Supplementary note: sequence changes in a 90-residue minibinder modelled against bacterial Cas2

The target was the CRISPR-associated endoribonuclease Cas2 from Bacteria, a protein best known for its part in acquiring new CRISPR spacers. The site posed a mixed chemical problem. Its centre was a sheet surface rich in nonpolar side chains, which favors close, water-excluding contact. Around it lay acidic residues, which lose favorable contacts with water if buried without a partner, and a loop carrying two neighboring arginines, which repel positive charge. A binder therefore had to offer both a greasy face and well-placed polar groups.

Target sequence: MYLIVSYDVPAKRTEKYRKLLACYLTHLQYSVFAGDLTEVVYRRLRQDINSLYKDTDHLVFIQTDNRRNIHVDILENGMKQEDTSHLGSAIV
Starting binder sequence: MSDEEVERLAAQYADTLRVILRALRRNLPGSIRRKRALLVAVKRRFVRFAKRPAKSRYPGIDLEALERELNRRGDREVRREVAEIEREAQ

Computed backbone of the complex, before any changes:
Amino acid sequence: MYLIVSYDVPAKRTEKYRKLLACYLTHLQYSVFAGDLTEVVYRRLRQDINSLYKDTDHLVFIQTDNRRNIHVDILENGMKQEDTSHLGSAIV
Amino acid sequence: MSDEEVERLAAQYADTLRVILRALRRNLPGSIRRKRALLVAVKRRFVRFAKRPAKSRYPGIDLEALERELNRRGDREVRREVAEIEREAQ
């Protein structure tokens, strides 16, 4: 899958997210990382983020399955915001 | 929060959005129409998302003004990427 992750976190926490995401993805610009991951590696990334995550942190996950489906997930307070599920499906 | 501060914050979020839209354009297959629809949908969702961290960091922020300005800048970024899609198709 192709994954894009963007974060907006307090300044003292930005380095923690940068180091974590650099293990999985390529830094683009600002607080945006992207790259191709397998489903297994993506689950591992999500577990690592869940361990780091605090209520002060806001993250956006944009992922694609099989190149025809796009899912946009917004993570806040450790919970998936469902208004973004299947956003990039057959409609886009 | 002043109009100038709203403008500055909207510009920062729009810069992030531009990077996201460009990455989607470069890395996703599909027709021009499908890609345009995707970029519009992602822009719409991102603008909605940005209000949450903005309110958290700036409780007195004029969210309506931020959304209006971010939509304006976001639509510009979508148009920029759509033009690039059209150029690549030639």

The binder met the site with two helices and the loop between them. In the starting model, helix 1 laid Val19, Ile20, Ala23 and Leu24 on the sheet around the target's Ile4, Val32 and Ile62, while helix 2 placed Arg45, Arg52 and Arg57 opposite the target's Asp83, Glu76 and Asp8. Every structure and every change in binding described here was computed, not measured. Each candidate was built on the parent sequence, the best design so far, and replaced it only if predicted to bind better.

The first candidate combined asparagine 27 to tryptophan, late in helix 1, with arginine 45 to asparagine in helix 2. This variant was predicted to bind the target far less tightly than the parent sequence. Asn27 had hydrogen-bonded to the target's Tyr2; Trp27 kept contact with Tyr2 and reached Thr64 and Asn66. Arg45 had formed a salt bridge with Asp83, whereas Asn45 touched Leu87 instead. The uncharged asparagine probably left Asp83 without its ionic partner.

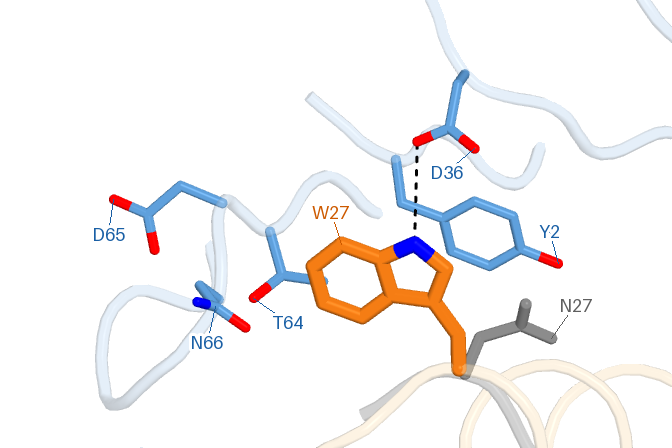
Close-up of asparagine 27 to tryptophan, with the old side chain in gray, the new one in orange, and the target's Tyr2, Asp36, Thr64, Asp65 and Asn66 in blue. Here and below, any dashes link polar atoms that lie close in one sampled model; the discussion ignores those that don't recur across predictions.

The next candidate carried alanine 23 to phenylalanine in helix 1 and arginine 57 to tryptophan in helix 2. With these swaps, the predicted hold on the target loosened greatly. Ala23 had rested on the target's Ile4, and Arg57 had paired with Asp8 while hydrogen-bonding to the backbone of Val9. The model gave no dependable placement for the variant, so its new contacts cannot be read. One likely factor is that tryptophan has no charge to offer Asp8.

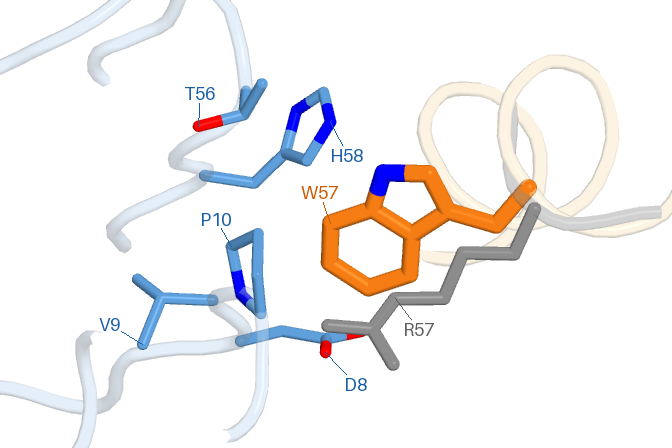
Close-up of arginine 57 to tryptophan, laid onto the earlier design's pose, with the target's Asp8, Val9, Pro10, Thr56 and His58.

Isoleucine 20 to lysine, in the middle of helix 1, was then paired with arginine 57 to histidine in helix 2. Once these were made, the binder was expected to grip the target much more loosely than the parent sequence did. Ile20 had sat against the target's Ile4, Val32 and Ile62, and Arg57 had paired with Asp8. Again no reliable bound arrangement emerged. Lysine's charge was probably poorly suited to that nonpolar patch.

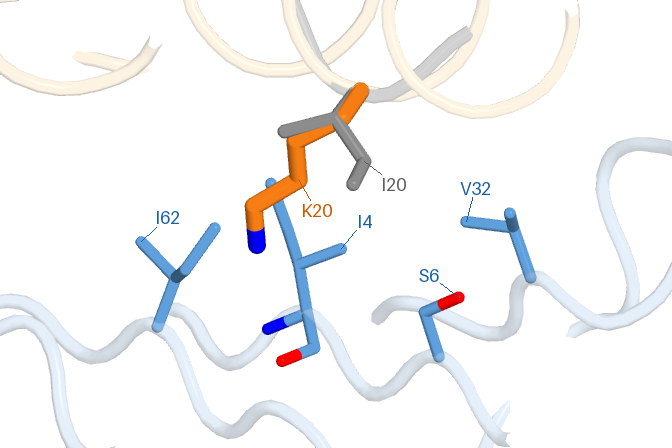
Close-up of isoleucine 20 to lysine, laid onto the earlier design's pose, with the target's Ile4, Ser6, Val32 and Ile62.

Another candidate joined tyrosine 13 to glutamine, near the start of helix 1, with alanine 37 to serine in helix 2. It was predicted to bind about as readily as before, and the parent sequence was retained. Tyr13 had hydrogen-bonded to the target's Asp8; Gln13 made only slight contact there. Residue 37 stayed at the edge of Val92 in both versions. Arg57 also lost its hydrogen bond to the backbone of Val9. The contacts do not explain why these losses carried so little predicted cost.

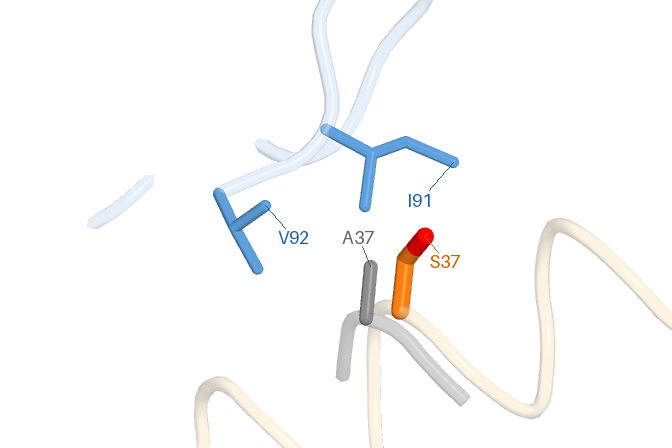
Close-up of alanine 37 to serine, with the target's Ile91 and Val92.

Alanine 23 to tryptophan in helix 1 was tried with proline 53 to leucine in helix 2. Applied to the parent sequence, the pair strongly disfavored binding in the prediction. Ala23 had touched the target's Ile4 and Pro53 had lain against His58, but the variant's placement was too uncertain to show what replaced those contacts. Tryptophan is far larger than alanine and may not have fitted where the helix lay close to the sheet.

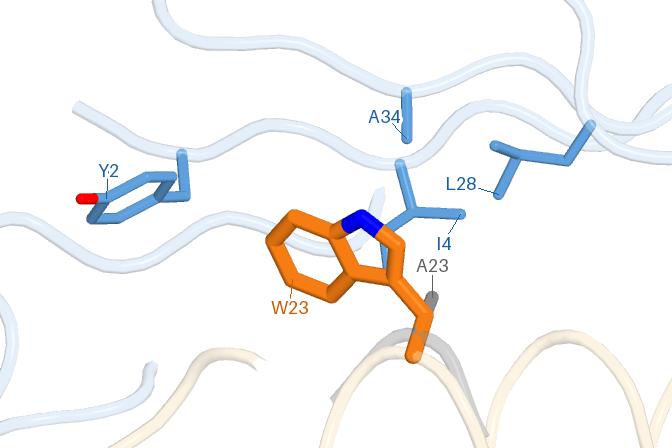
Close-up of alanine 23 to tryptophan, with the target's Tyr2, Ile4, Leu28 and Ala34.

Two helix 1 positions changed together in the following candidate: aspartate 15 to tryptophan and leucine 24 to phenylalanine. The variant was predicted to bind the target far less tightly than the parent sequence. Asp15 had contacted the target's Tyr30, and Leu24 had covered part of Ile4. The model did not settle on a trustworthy pose. Both new side chains were bulkier, which may have disturbed the fit of the helix, though the two effects cannot be separated.

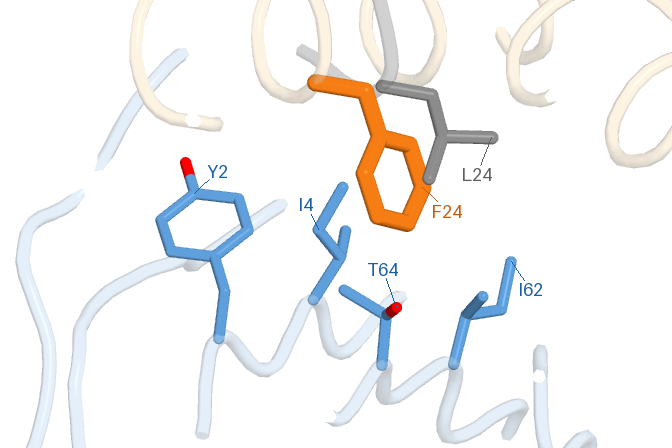
Close-up of leucine 24 to phenylalanine, with the target's Tyr2, Ile4, Ile62 and Thr64.

In helix 2, valine 42 to phenylalanine was combined with arginine 52 to tryptophan. With both in place, the computed hold on the target loosened markedly. Val42 had only grazed the target's Ile62, but Arg52 had formed a salt bridge with Glu76 and a hydrogen bond to Gln81. The variant's own contacts could not be assigned with confidence. Tryptophan cannot form a salt bridge, so an unpaired Glu76 is a plausible part of the loss.

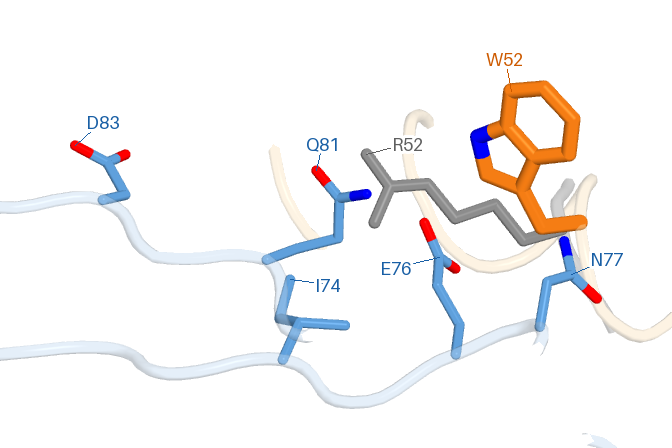
Close-up of arginine 52 to tryptophan, with the target's Ile74, Glu76, Asn77, Gln81 and Asp83.

Threonine 16 to tyrosine in helix 1 accompanied arginine 34 to leucine, early in helix 2. Once these were made, the binder was expected to grip the target much more loosely than the parent sequence did. Thr16 had lightly touched the target's Ser6, Tyr30 and Val32, and Arg34 had sat near the like-charged Arg68. Removing that repulsion brought no predicted gain. No clear pose was available, but the greater size of tyrosine may have been hard to accommodate.

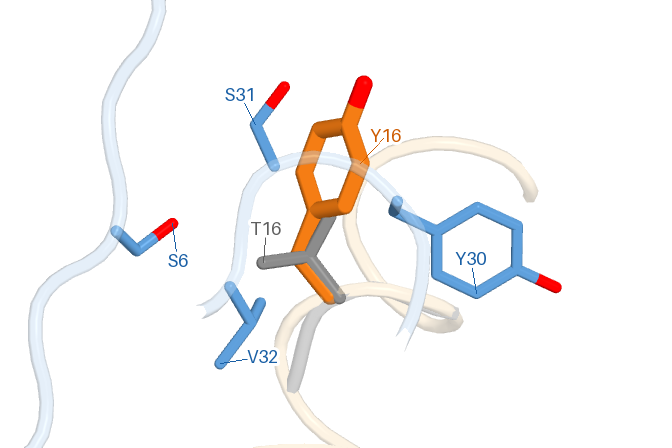
Close-up of threonine 16 to tyrosine, laid onto the earlier design's pose, with the target's Ser6, Tyr30, Ser31 and Val32.

The candidate with isoleucine 20 to methionine in helix 1 and arginine 45 to leucine in helix 2 was predicted to bind the target much less readily. Met20 kept Ile20's contacts with the target's Ile4, Val32 and Ile62 and added Ser6. Leu45 moved to Val72 and Leu87, giving up Arg45's salt bridge with Asp83. Because the contacts at position 20 survived, the lost charge pairing is the likelier contributor, although the swaps were not tested apart.

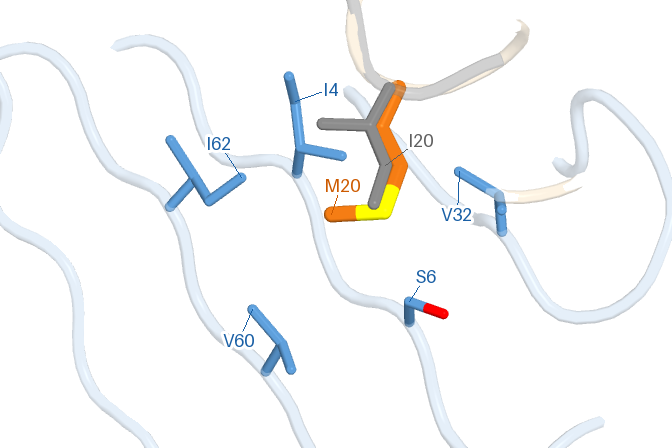
Close-up of isoleucine 20 to methionine, with the target's Ile4, Ser6, Val32, Val60 and Ile62.

Leucine 28 to lysine, in the loop between the helices, was made alongside arginine 34 to leucine in helix 2. Applied to the parent sequence, the two strongly disfavored binding in the prediction. Leu28 had covered the target's Thr64 and Ile70; Lys28 instead hydrogen-bonded to the backbone of Asp65. Leu34 lay against Arg68 and Ile91, and Arg45 gained a hydrogen bond to Ser85. Exchanging a nonpolar contact on Ile70 for a charged side chain may have cost more than the new polar contacts returned.

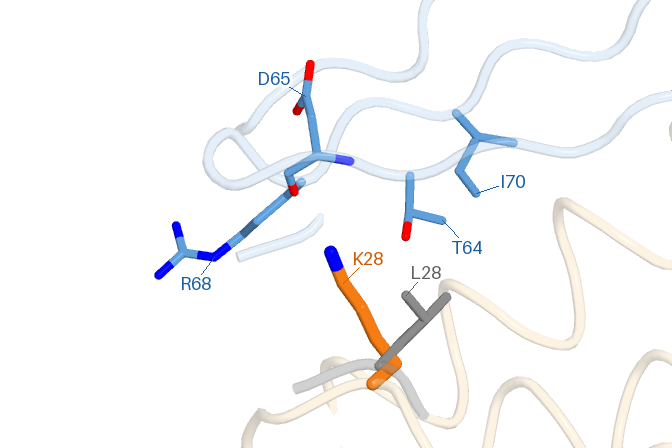
Close-up of leucine 28 to lysine, with the target's Thr64, Asp65, Arg68 and Ile70.

Helix 2 took both swaps in the next candidate, arginine 34 to tyrosine and arginine 45 to isoleucine. The variant was predicted to bind the target far less tightly than the parent sequence. Tyr34 looked productive, hydrogen-bonding to the backbone of the target's Arg68 and touching Leu87 and Gly88. Ile45, however, reached only Val72, and the salt bridge to Asp83 disappeared. That missing charge may have outweighed the contacts gained at position 34.

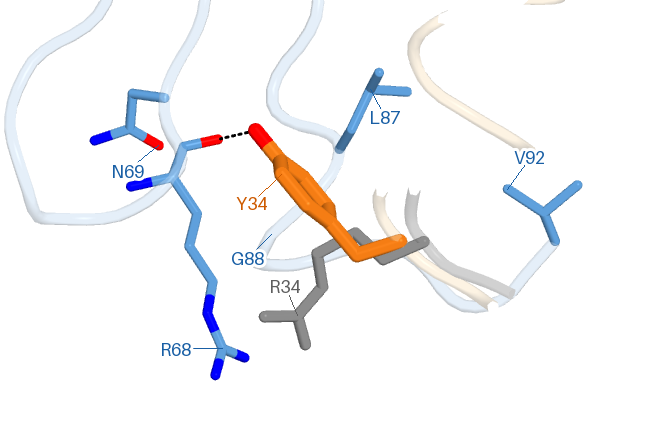
Close-up of arginine 34 to tyrosine, with the target's Arg68, Asn69, Leu87, Gly88 and Val92.

Leucine 28 to tryptophan in the loop was paired with arginine 57 to tyrosine in helix 2. With these swaps, the predicted hold on the target loosened greatly. Leu28 had contacted the target's Thr64 and Ile70, while Arg57 had held Asp8 through a salt bridge. The modelled placement was too unsure to interpret. Tyrosine, normally uncharged, could not have replaced that ionic contact, but the larger side chain at position 28 may also have mattered.

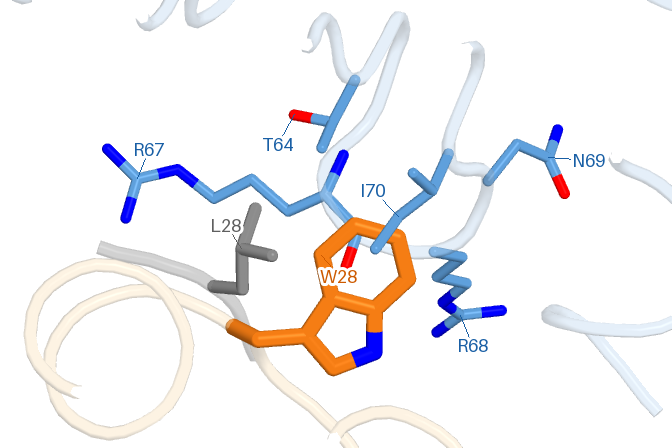
Close-up of leucine 28 to tryptophan, with the target's Thr64, Arg67, Arg68, Asn69 and Ile70.

Alanine 23 to glycine in helix 1 was joined by arginine 45 to tyrosine in helix 2. Once these were made, the binder was expected to grip the target much more loosely than the parent sequence did. Gly23 kept only a faint touch on the target's Tyr2 and Ile4. Tyr45 lay against Val72, Ile74 and Asp83, so contact with the aspartate remained but the salt bridge did not. The absence of positive charge is again a reasonable partial explanation.

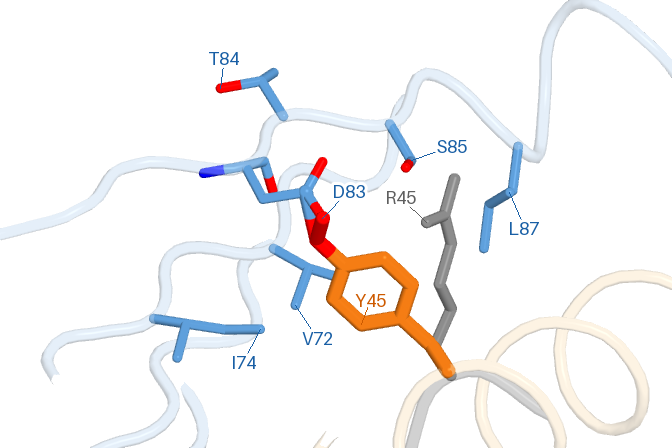
Close-up of arginine 45 to tyrosine, with the target's Val72, Ile74, Asp83, Thr84, Ser85 and Leu87.

Valine 19 to leucine in helix 1 was tested with arginine 52 to glutamate in helix 2. This candidate was predicted to bind the target much less readily. Val19 had nestled among the target's Leu28, Gln29, Tyr30 and Val32, and Arg52 had paired with Glu76. No firm pose was obtained. Glutamate at position 52 would bring negative charge towards another glutamate, so repulsion probably contributed.

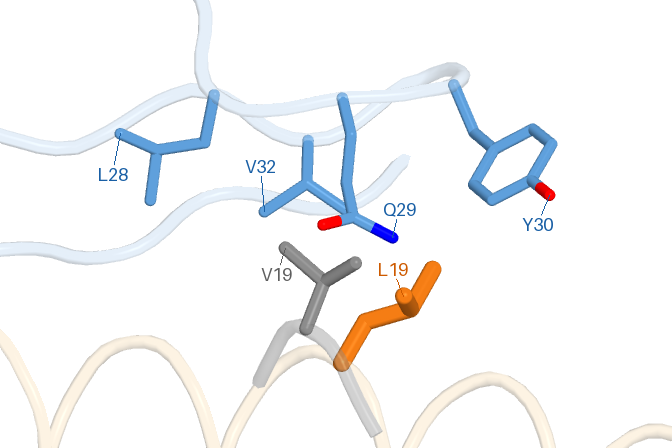
Close-up of valine 19 to leucine, with the target's Leu28, Gln29, Tyr30 and Val32.

A further candidate combined asparagine 27 to glutamate in helix 1 with alanine 41 to tyrosine in helix 2. Applied to the parent sequence, the pair favored binding in the prediction, and both swaps were carried forward. Glu27 still touched the target's Tyr2 but lost Asn27's hydrogen bond and came near the like-charged Asp36. Tyr41 only skimmed Val72. The pose shifted, Leu24 reached Ile62, and Arg34 hydrogen-bonded to the backbone of Arg68. These wider adjustments may account for the gain, but the contacts do not settle which swap mattered.

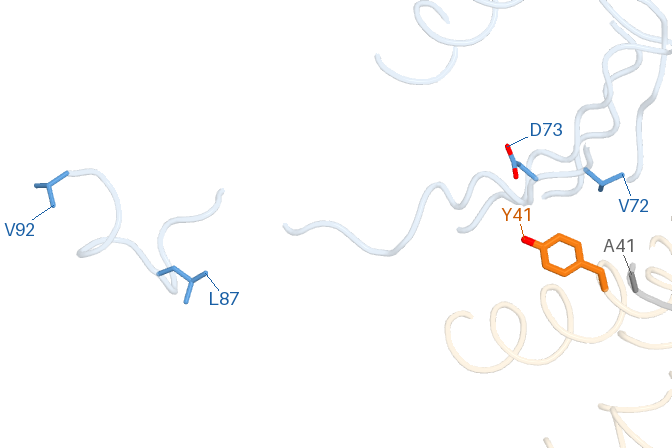
Close-up of alanine 41 to tyrosine, with the target's Val72, Asp73, Leu87 and Val92.

On this new parent sequence, arginine 18 to alanine in helix 1 was combined with proline 29 to arginine in the loop. The variant was predicted to bind the target more tightly than the parent sequence, and both swaps were kept. Residue 18 had no steady target contact before or after. Pro29 had touched the target's Arg67; Arg29 covered Arg67 and Arg68, with a backbone-to-backbone hydrogen bond to Arg67. Leu24 also reached Ile70. The longer side chain's added contact may have outweighed its like charge near Arg67, though the swaps were not separated.

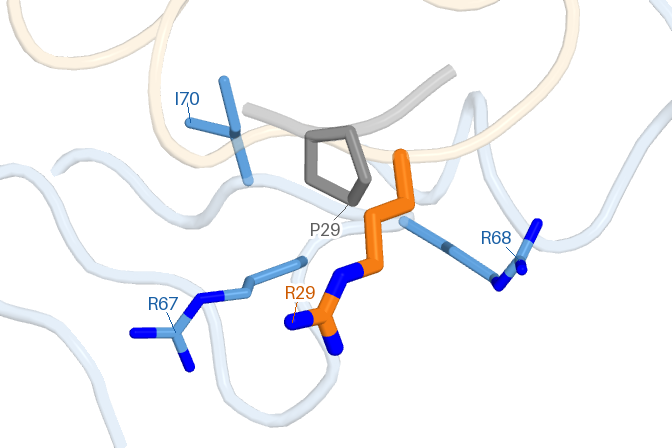
Close-up of proline 29 to arginine, with the target's Arg67, Arg68 and Ile70.

That candidate was the best design overall, predicted to bind far better than the starting sequence. It carried alanine 18, glutamate 27, arginine 29 and tyrosine 41. In its confidently modelled interface, Glu27 formed a salt bridge with the target's Arg67, and Tyr41 lay against Ile70, Val72 and Leu87.

Best binder sequence: MSDEEVERLAAQYADTLAVILRALRRELRGSIRRKRALLVYVKRRFVRFAKRPAKSRYPGIDLEALERELNRRGDREVRREVAEIEREAQ

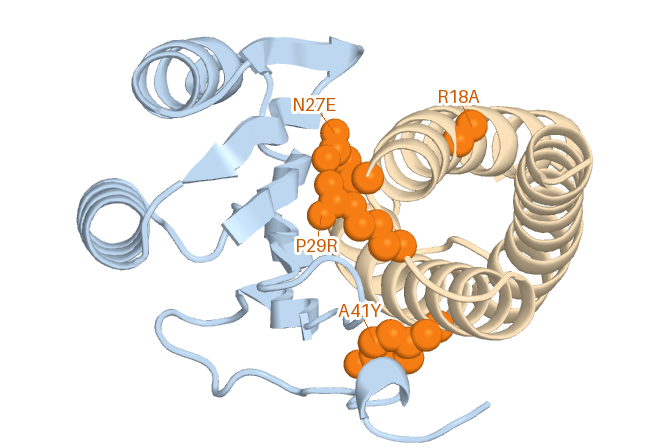
The whole final complex, with the target in pale blue, the binder in pale orange, and the side chains that differ from the start as orange spheres.

Taken together, the predictions favor a binder that answers this site's acids with positive charge. Arginines at binder positions 45, 52 and 57 faced the target's Asp83, Glu76 and Asp8, and every replacement tried there came with a large predicted loss, though always alongside a second swap. On helix 1, the predictions favor keeping Val19, Ile20 and Leu24 as compact nonpolar side chains against the sheet, and alanine at position 23, where glycine, phenylalanine and tryptophan all appeared in much weaker candidates. Leucine suits loop position 28 better than lysine or tryptophan, with the same caution about paired swaps. Beside the target's Arg67 and Arg68, glutamate at 27 and arginine at 29 belonged to the improved designs, as did tyrosine at 41, while arginine at 34 could hydrogen-bond to the loop's backbone. Positions 13 and 37 seemed more forgiving, since glutamine and serine there together left predicted binding about level. What the predictions advise against is leaving the acids unpaired, placing charge on the nonpolar centre, or forcing large aromatic side chains into the closely fitted face of helix 1.